The target is a thioredoxin domain-containing protein from Mortierellaceae.

Target sequence: MVRDIKSLTEFQTLIASGRKIVVHFQKSLAEPCLRFVPKFEAFSQDHEGIEFVAVDIELLPEVARGAGIEAIPTVMAYDGKRVVHWHVGGGVDDLQYLIERFD

Starting binder, a minibinder of 78 residues: SERERRQELVLAAARRHGRHLLRQELARRGLSLGSPEAKRLFAGFFRATLERFTRIAEAQPDVEFDDWPDPDAGLFDQ

Folding the sequences together gives this model.
């Protein structure tokens, strides 16, 4: 299940939790992101213990800037409050590689 | 042209991301933006990011490079 982030505070609280988090930075009407969304959702259902979230970079530009997002779709992995890996593009093989970077 | 415009977006994105990486690295080292290391570190981050973003742009035509305003425009433009 992918949680849609609604505010900077919500995002900051989630990252501060220290959980394993995978973030899809997107523009919700952009075709590459629209094609990736169902793949990201399906992937999330197979990986309990990881919090999967989506951030719309137009709605939450300050979250995107703080994370250094310059292209979409981008997926970023947080573990222990720090970024452990990120990937530009909507590939499922890249998602598997990304979660393997978790401790 | 469309190719030229995309190349300009990639270059701008690489500059912005290079500065983002620089800020993180300077903070980690306890160094200021004025330190002698800053220009050298930025050059390395920029080159690596540009190579990465160029490969992405060539291989993945569906990826969009954002046209964010750059609050640090001109930093290290010498």
């Amino acid at each position: 299940m992918v949680r849609d982030i609604k505010s900077l505070t919500e995002f900051q609280t989630l990252i501060a939790s220290g959980r394993k988090i995978v973030v899809h930075f997107q523009k919700s009407l952009a075709e590459p992101c629209l094609r990736f969304v169902p793949k990201f959702e399906a992937f999330s259902q197979d990986h309990e213990g990881i919090e999967f979230v989506a951030v719309d970079i137009e709605l939450l530009p300050e979250v995107a800037r703080g994370a250094g997002i310059e292209a979409i779709p981008t997926v970023m992995a947080y573990d222990g409050k720090r970024v452990v890996h990120w990937h530009v593009g909507g590939g499922v093989d890249d998602l598997q590689y990304l979660i393997e970077r978790f401790d | 042209s469309e190719r030229e415009r995309r190349q300009e977006l990639v270059l701008a994105a690489a500059r912005r991301h290079g500065r983002h990486l620089l800020r993180q690295e300077l903070a980690r080292r306890g160094l200021s933006l004025g330190s002698p290391e800053a220009k050298r570190l930025f050059a390395g981050f920029f080159r690596a990011t540009l190579e990465r973003f160029t490969r992405i742009a060539e291989a993945q035509p569906d990826v969009e490079f954002d046209d964010w305003p750059d609050p640090d425009a001109g930093l290290f433009d010498q």

Every structure and every effect on binding described here is computed, and none has been measured.

## Step 1: E64I

The first swap, E64I, falls in the binder's C-terminal loop. Its predicted binding is stronger than that of the starting design, so I64 is carried forward into the template. E64 pairs backbone to backbone with the target's I72 and rests its side chain against the same residue. I64 keeps both contacts and also reaches the target's P32. A likely reason is that a nonpolar side chain suits these two nonpolar neighbors better than a charged one. Elsewhere, the binder's A13 gains a contact with the target's E70, while H17 loses its packing there and D62 loses its packing against P32.

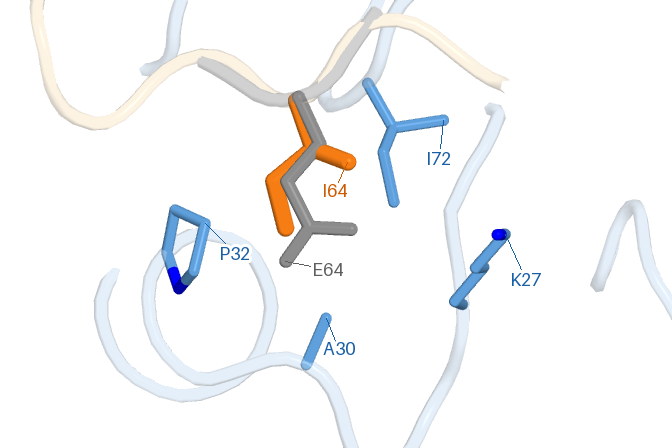
Close-up of E64I, with the old side chain in gray, the new one in orange and the target's K27, A30, P32 and I72 in blue. These views use one predicted model apiece and draw its polar contacts as dashes; only those that persist from model to model count as bonds in the text.

## Step 2: A13L with R16K

Two swaps on helix 1 come together here, A13L and R16K. The pair is predicted to be strongly harmful, and the template stays as it is. In the template, A13 lies against the target's E70, and R16 both touches E70 and forms a salt bridge with it. With the swaps in place, the model no longer settles on a reliable arrangement of the two proteins, so the new contacts cannot be read. Lysine keeps the positive charge of arginine, so a change in charge does not account for the drop. This step alone cannot say which swap matters more.

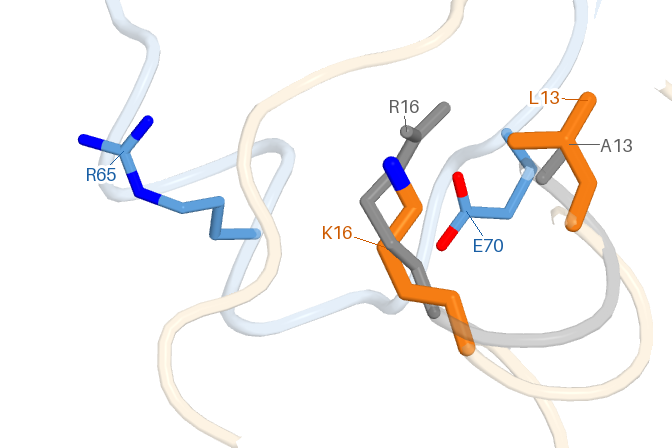
Close-up of A13L and R16K, with the target's R65 and E70.

## Step 3: Q60N

Q60N changes a residue in the loop that follows helix 2. The modelled interaction gets weaker, and Q60 stays in the template. The side chain of Q60 hydrogen-bonds to the backbone of the target's V88. N60 has no such bond and only grazes V88 and G89. The two side chains carry the same amide group, but asparagine is shorter, which probably leaves it short of the partner. The binder's histidines shift as well: H17 trades its contact with the target's W86 for one with E70, and H20 loses A67.

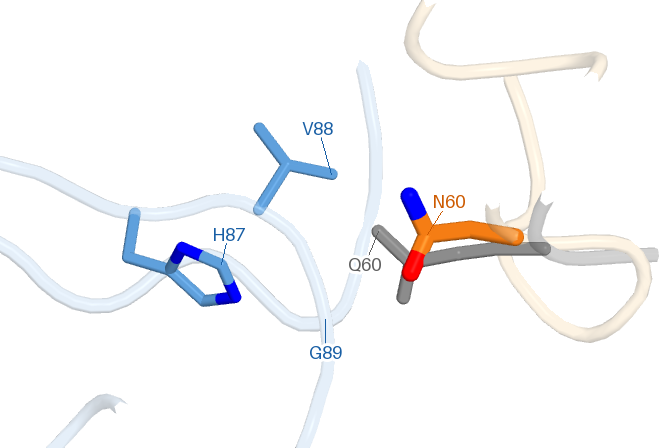
Close-up of Q60N, with the target's H87, V88 and G89.

## Step 4: A13I with F53K

This step combines A13I on helix 1 with F53K on helix 2. Together they are predicted to destabilize the complex by a large margin, and neither is kept. Both A13 and F53 lie against the target's E70 in the template. A lysine near that glutamate might look attractive on charge alone, yet the prediction does not reward the combination. The model gives no dependable placement for the altered binder, so the contacts do not explain the result, and the pair leaves the share of each swap open.

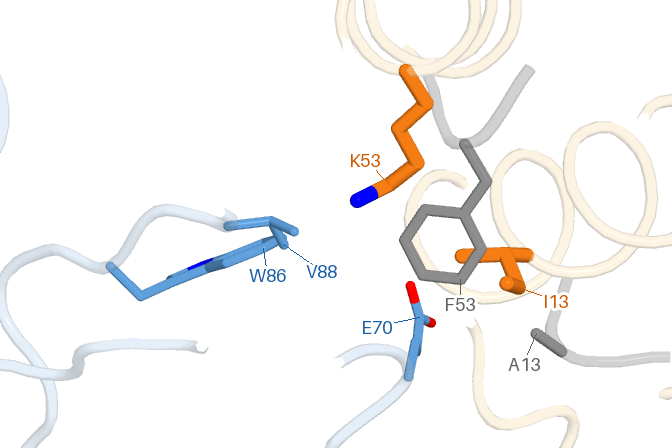
Close-up of A13I and F53K, with the target's E70, W86 and V88.

## Step 5: Q60S with F65Y

Q60S and F65Y both alter the loop after helix 2. Predicted binding is weaker with the two in place, and the template does not change. S60 loses the hydrogen bond that Q60 makes to the backbone of V88 and has no lasting contact with the target. Y65, by contrast, still rests against the target's A71, as F65 does. Serine's short side chain may simply not reach V88, though the pair does not show how much of the loss belongs to either swap. Around them, D62 gains packing against the target's P32, and W68 loses its contact with the target's P61.

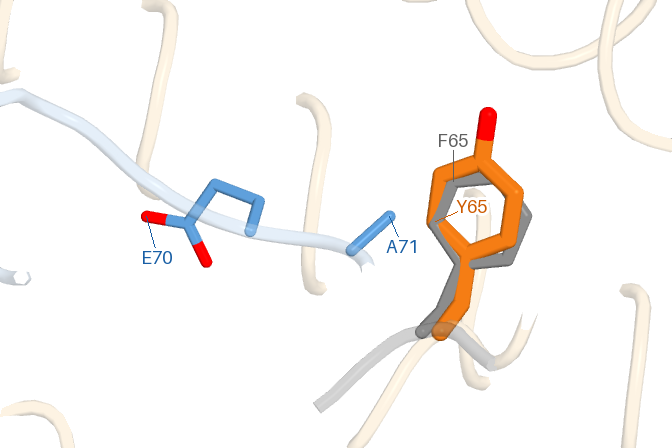
Close-up of F65Y from the Q60S and F65Y pair, with the target's E70 and A71.

## Step 6: A13I

Here A13I is made alone on helix 1. It is predicted to be harmful, and A13 remains. The new isoleucine still touches the target's E70, so the direct contact survives. The change shows in its neighbors: R16 no longer packs against E70, H17 leaves W86 for G68 and E70, and H20 loses A67. One reading is that the bulkier side chain disturbs how helix 1 settles on the target.

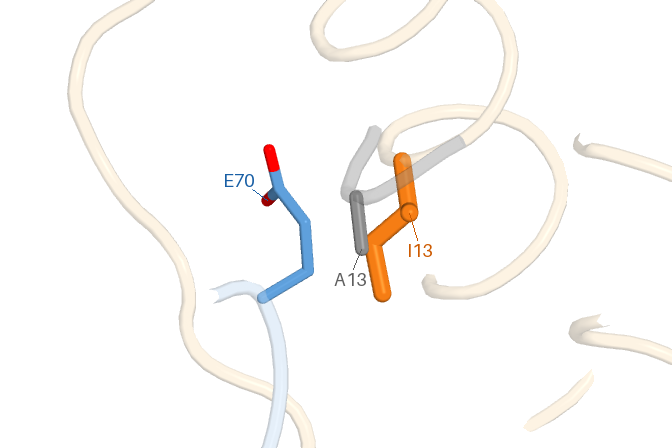
Close-up of A13I, with the target's E70.

## Step 7: R52Q

R52Q replaces a long, positively charged residue on helix 2. The modelled interaction gets weaker, so R52 is retained. In the template this arginine lies along the target's W86, whereas Q52 makes only slight contact with it. Glutamine is shorter and has no charge, and it probably covers less of the tryptophan. Two contacts farther away also disappear, A13 with the target's E70 and W68 with the target's P61.

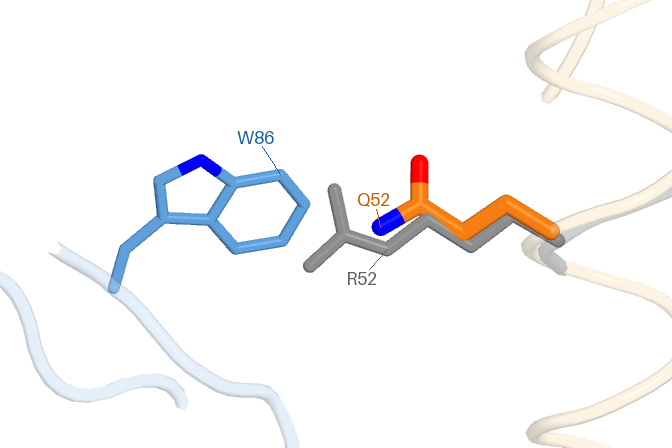
Close-up of R52Q, with the target's W86.

## Step 8: I56M

I56M exchanges one nonpolar residue for another on helix 2. The swap is predicted to be strongly harmful, and I56 stays. In the template, I56 sits against the target's V88. With M56, the predicted complex has no trustworthy arrangement, so there are no new contacts to compare. Methionine is also nonpolar, so a loss of nonpolar character cannot be the explanation, and the cause stays open.

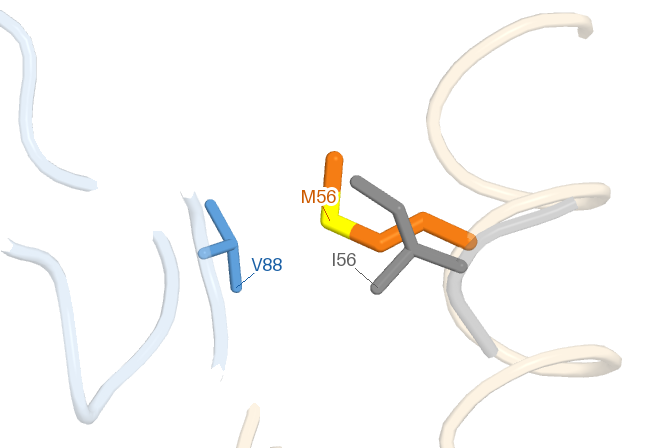
Close-up of I56M, with the target's V88.

## Step 9: E8R with D67P

E8R on helix 1 is paired with D67P in the C-terminal loop. Predicted binding is stronger than the template's, and both swaps are carried forward beside I64. Neither E8 nor R8 has a steady contact with the target. Position 67 changes more: D67 touches nothing lasting, while P67 lies against the target's I57, E70, A71 and I72, and its backbone hydrogen-bonds to K27. Proline's nonpolar surface plausibly suits this mostly nonpolar patch, although the pair does not isolate its effect.

There are costs nearby. F53 loses E70, and D66 gives up a salt bridge with the target's K27 and now lies close to E70, which is also negative. D62 gains packing against P32.

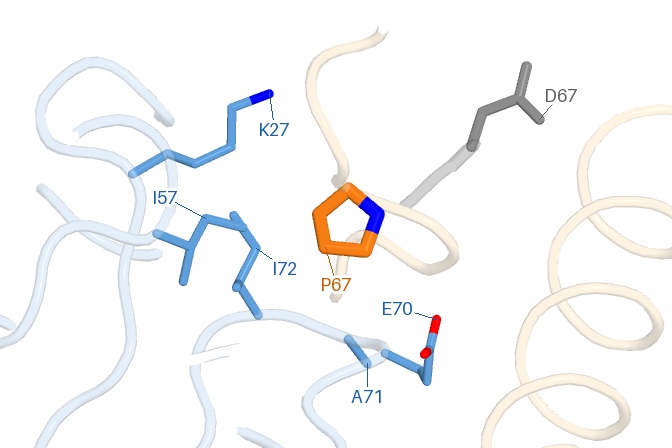
Close-up of D67P from the E8R and D67P pair, with the old binder laid onto the new pose and the target's K27, I57, E70, A71 and I72.

## Step 10: I64E with P67D

Two loop positions return to their starting residues through I64E and P67D, while R8 stays. The combination is predicted to be harmful, and the template keeps I64 and P67. E64 retains its backbone pairing with the target's I72 and its packing there but loses P32. D67 loses every contact that P67 makes. In exchange, F53 regains E70, and D66 recovers its salt bridge with K27 and is no longer crowded against E70. These gains do not offset the loss in the prediction, perhaps because two nonpolar surfaces vanish at once. How the loss divides between the two positions is unresolved.

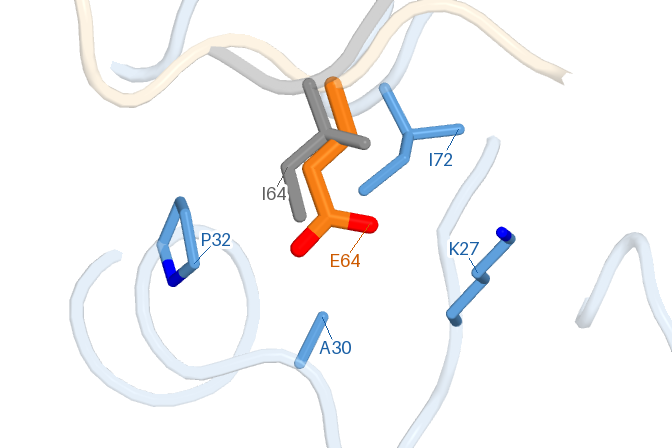
Close-up of I64E from the I64E and P67D pair, with the target's K27, A30, P32 and I72.

## Step 11: F65Y

F65Y adds a hydroxyl group to an aromatic ring in the C-terminal loop. Made alone on the current template, it is predicted to destabilize the complex by a wide margin, and F65 stays. F65 rests against the target's A71. The model finds no reliable placement with Y65, so its contacts cannot be judged. The added polarity may be unwelcome beside a small nonpolar residue, but this is tentative, since Y65 keeps its contact with A71 in step 5.

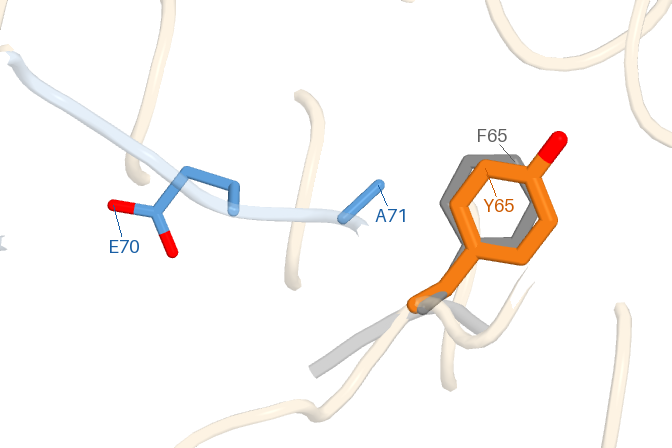
Close-up of F65Y, with the target's E70 and A71.

## Step 12: R16I

R16I replaces a charged residue on helix 1 with a nonpolar one. Predicted binding is far weaker, and R16 remains in the template. I16 still packs against the target's E70, but the salt bridge is gone. Losing the positive charge opposite a glutamate is the likeliest reason.

Other contacts shift in both directions. D66 regains its salt bridge with K27 and moves away from E70, and the backbone of W68 gains a hydrogen bond to E70. A13 loses E70, and P67 loses I57.

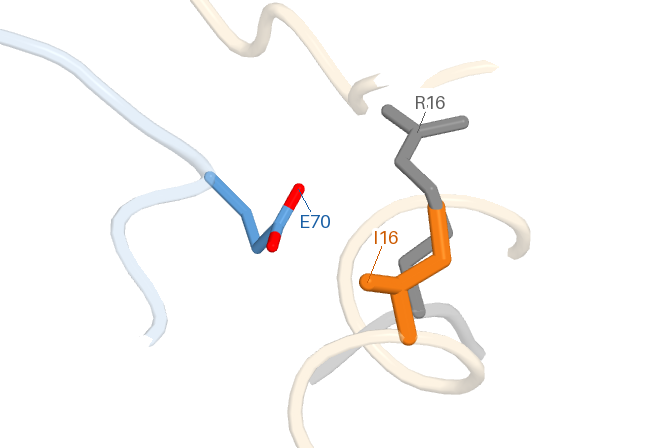
Close-up of R16I, with the target's E70.

## Step 13: A13L with R16K

The A13L and R16K pair returns, this time on a template that carries I64, R8 and P67. It is again predicted to be strongly harmful, and neither swap is kept. This time the contacts can be read: both L13 and K16 lack any steady contact with the target, so the salt bridge between R16 and E70 is lost. H17 also loses W86 and H20 loses A67, while F53 gains E70. Since lysine is positively charged too, the larger side chain at position 13 may be what disturbs the helix, but the pair cannot confirm it.

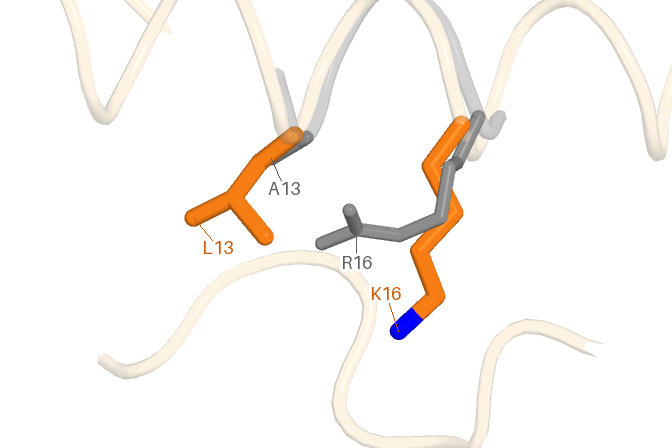
Close-up of A13L and R16K, with the old binder laid onto the new pose and no target residue close enough to be drawn.

## Step 14: D66I

D66I puts a nonpolar residue in the C-terminal loop in place of an acidic one. The modelled interaction gets much stronger, and I66 joins the template. D66 pairs backbone to backbone with the target's E70 while its negative side chain lies near that residue's own negative charge. I66 keeps the backbone pairing and settles against the target's I57, I69, E70 and A71. The likely reason is that a repulsive charge gives way to a nonpolar side chain among mostly nonpolar neighbors. F53 also gains E70, while P67 loses its packing on I57 and E70.

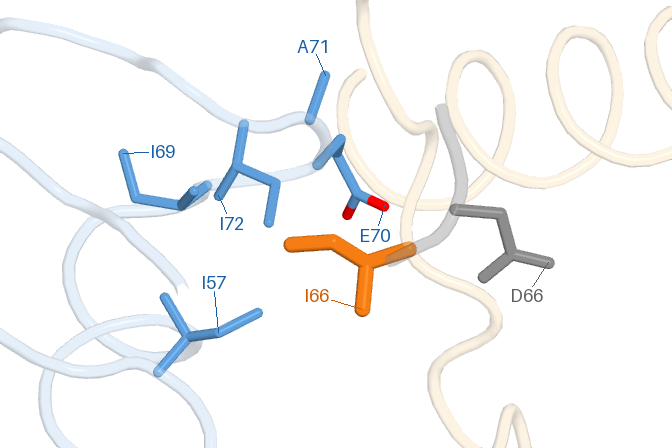
Close-up of D66I, with the target's I57, I69, E70, A71 and I72.

## Step 15: I56E

I56E brings a negative charge to helix 2. It is predicted to be harmless, leaving binding about the same, and the template keeps I56. E56 still lies against the target's V88, as I56 does, and no other contact changes. That preserved contact may be why so little happens. Beside the large predicted loss with M56 in step 8, on an earlier template, this shows that nonpolar character alone does not decide the outcome here.

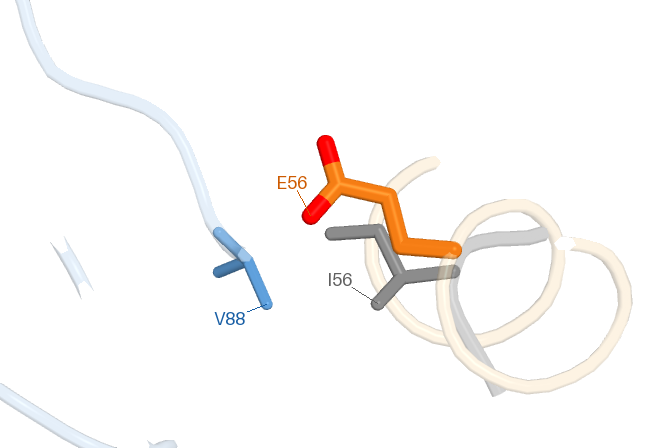
Close-up of I56E, with the target's V88.

## Step 16: W68E

W68E removes a large aromatic residue near the end of the loop. Predicted binding is weaker, and W68 is retained. The tryptophan covers the target's P61, A64 and R65, and its side chain hydrogen-bonds to the backbone of I69. E68 has no lasting contact with the target, so all of this is lost. Glutamate has no broad aromatic surface to offer in its place, which probably accounts for the drop.

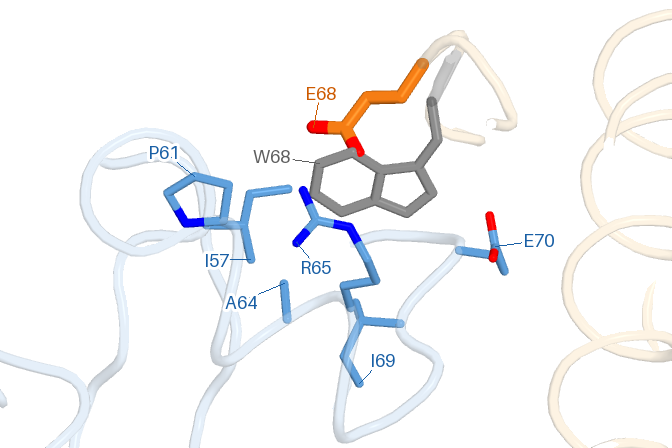
Close-up of W68E, with the target's I57, P61, A64, R65, I69 and E70.

## Step 17: A13L

A13L now stands alone on helix 1. It is predicted to be harmful by a large margin, and A13 stays. L13 has no steady contact with the target, and the disturbance spreads: R16 loses both its packing and its salt bridge with E70, and H17 loses its hydrogen bond to the backbone of G68. New contacts appear, with H17 hydrogen-bonding to E70, H20 touching R65 and R52 forming a salt bridge with E70, but they do not make up for the loss in the prediction. The larger side chain probably does not fit where alanine does.

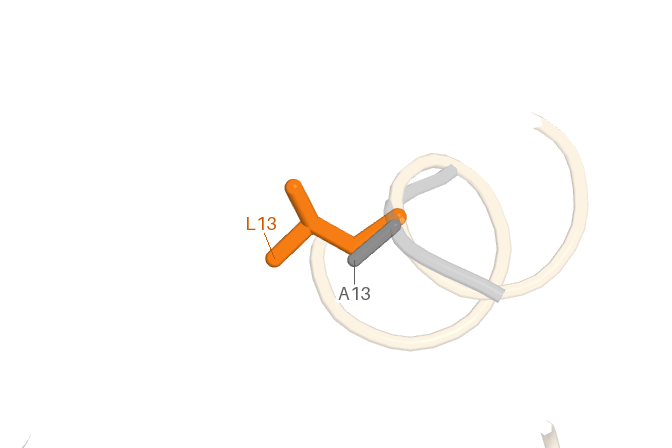
Close-up of A13L, with the old binder laid onto the new pose and no target residue close enough to be drawn.

## Step 18: I64V

I64V trims a nonpolar side chain in the C-terminal loop. The predicted effect is neutral, and I64 stays in the template. V64 keeps the backbone pairing with the target's I72 and still rests against it, but no longer reaches P32. Valine is nonpolar like isoleucine, which may be why the smaller contact costs so little.

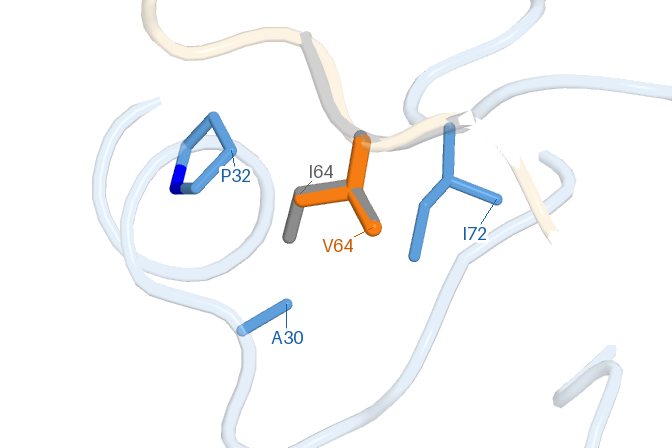
Close-up of I64V, with the target's A30, P32 and I72.

## Step 19: I66V

I66V makes the same kind of trim two residues along. Predicted binding is practically unchanged, and I66 remains. V66 retains the backbone pairing with the target's E70 and its packing on I57, E70 and A71, losing only I69. D62 also loses its contact with P32. As at position 64, a slightly smaller nonpolar side chain seems to be enough.

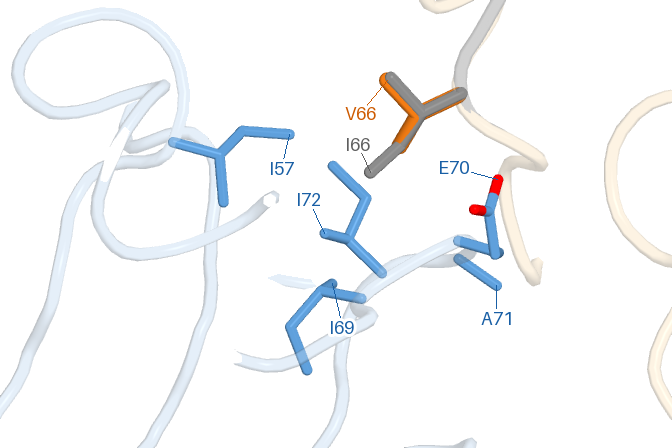
Close-up of I66V, with the target's I57, I69, E70, A71 and I72.

## The best design

The best design is the template set in step 14, which carries E8R, E64I, D66I and D67P. Its predicted binding is far stronger than that of the starting design.

Final binder sequence: SERERRQRLVLAAARRHGRHLLRQELARRGLSLGSPEAKRLFAGFFRATLERFTRIAEAQPDVIFIPWPDPDAGLFDQ

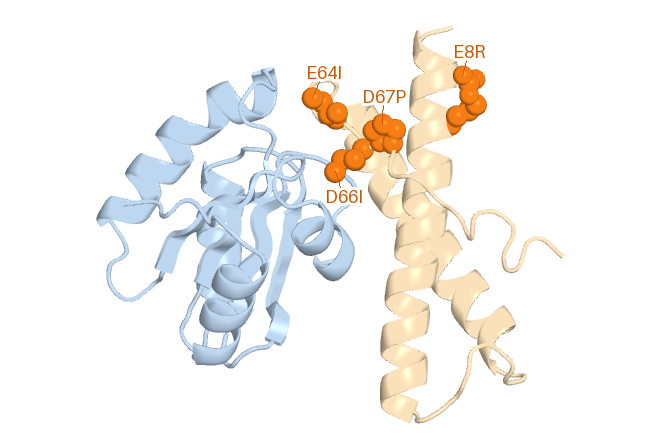
The whole final complex, with the target in pale blue, the binder in pale orange and the side chains at the swapped positions 8, 64, 66 and 67 as orange spheres.

## What this target wants from a binder

The predictions favor a C-terminal loop that presents nonpolar side chains to the target. Position 66 matters most among the changes kept: isoleucine or valine suits the patch around I57, E70 and A71, while aspartate puts a negative charge beside E70. Position 64 also favors isoleucine or valine over glutamate, next to P32 and I72. Proline at 67 looks favorable, but it is only ever tested alongside another swap. W68 is worth keeping for its broad cover of P61, A64 and R65, and F65 is safer than tyrosine.

On helix 1, the predictions favor a small residue at 13, since both isoleucine and leucine weaken predicted binding on their own. They also favor arginine at 16, where a positive charge meets E70. Lysine there is tested only together with A13L, so its own effect is unknown.

Around the target's W86 and V88, long side chains that can hydrogen-bond or cover a surface do best: R52 over glutamine, and Q60 over asparagine. Serine at 60 also goes with weaker predicted binding, but only in a pair. Position 56 gives no simple rule, as glutamate is tolerated and methionine is not. Lysine at 53 remains unresolved, because it is tried only with A13I.

The main things to avoid are negative charge facing E70, bulk at position 13, and shortened side chains at 52 and 60.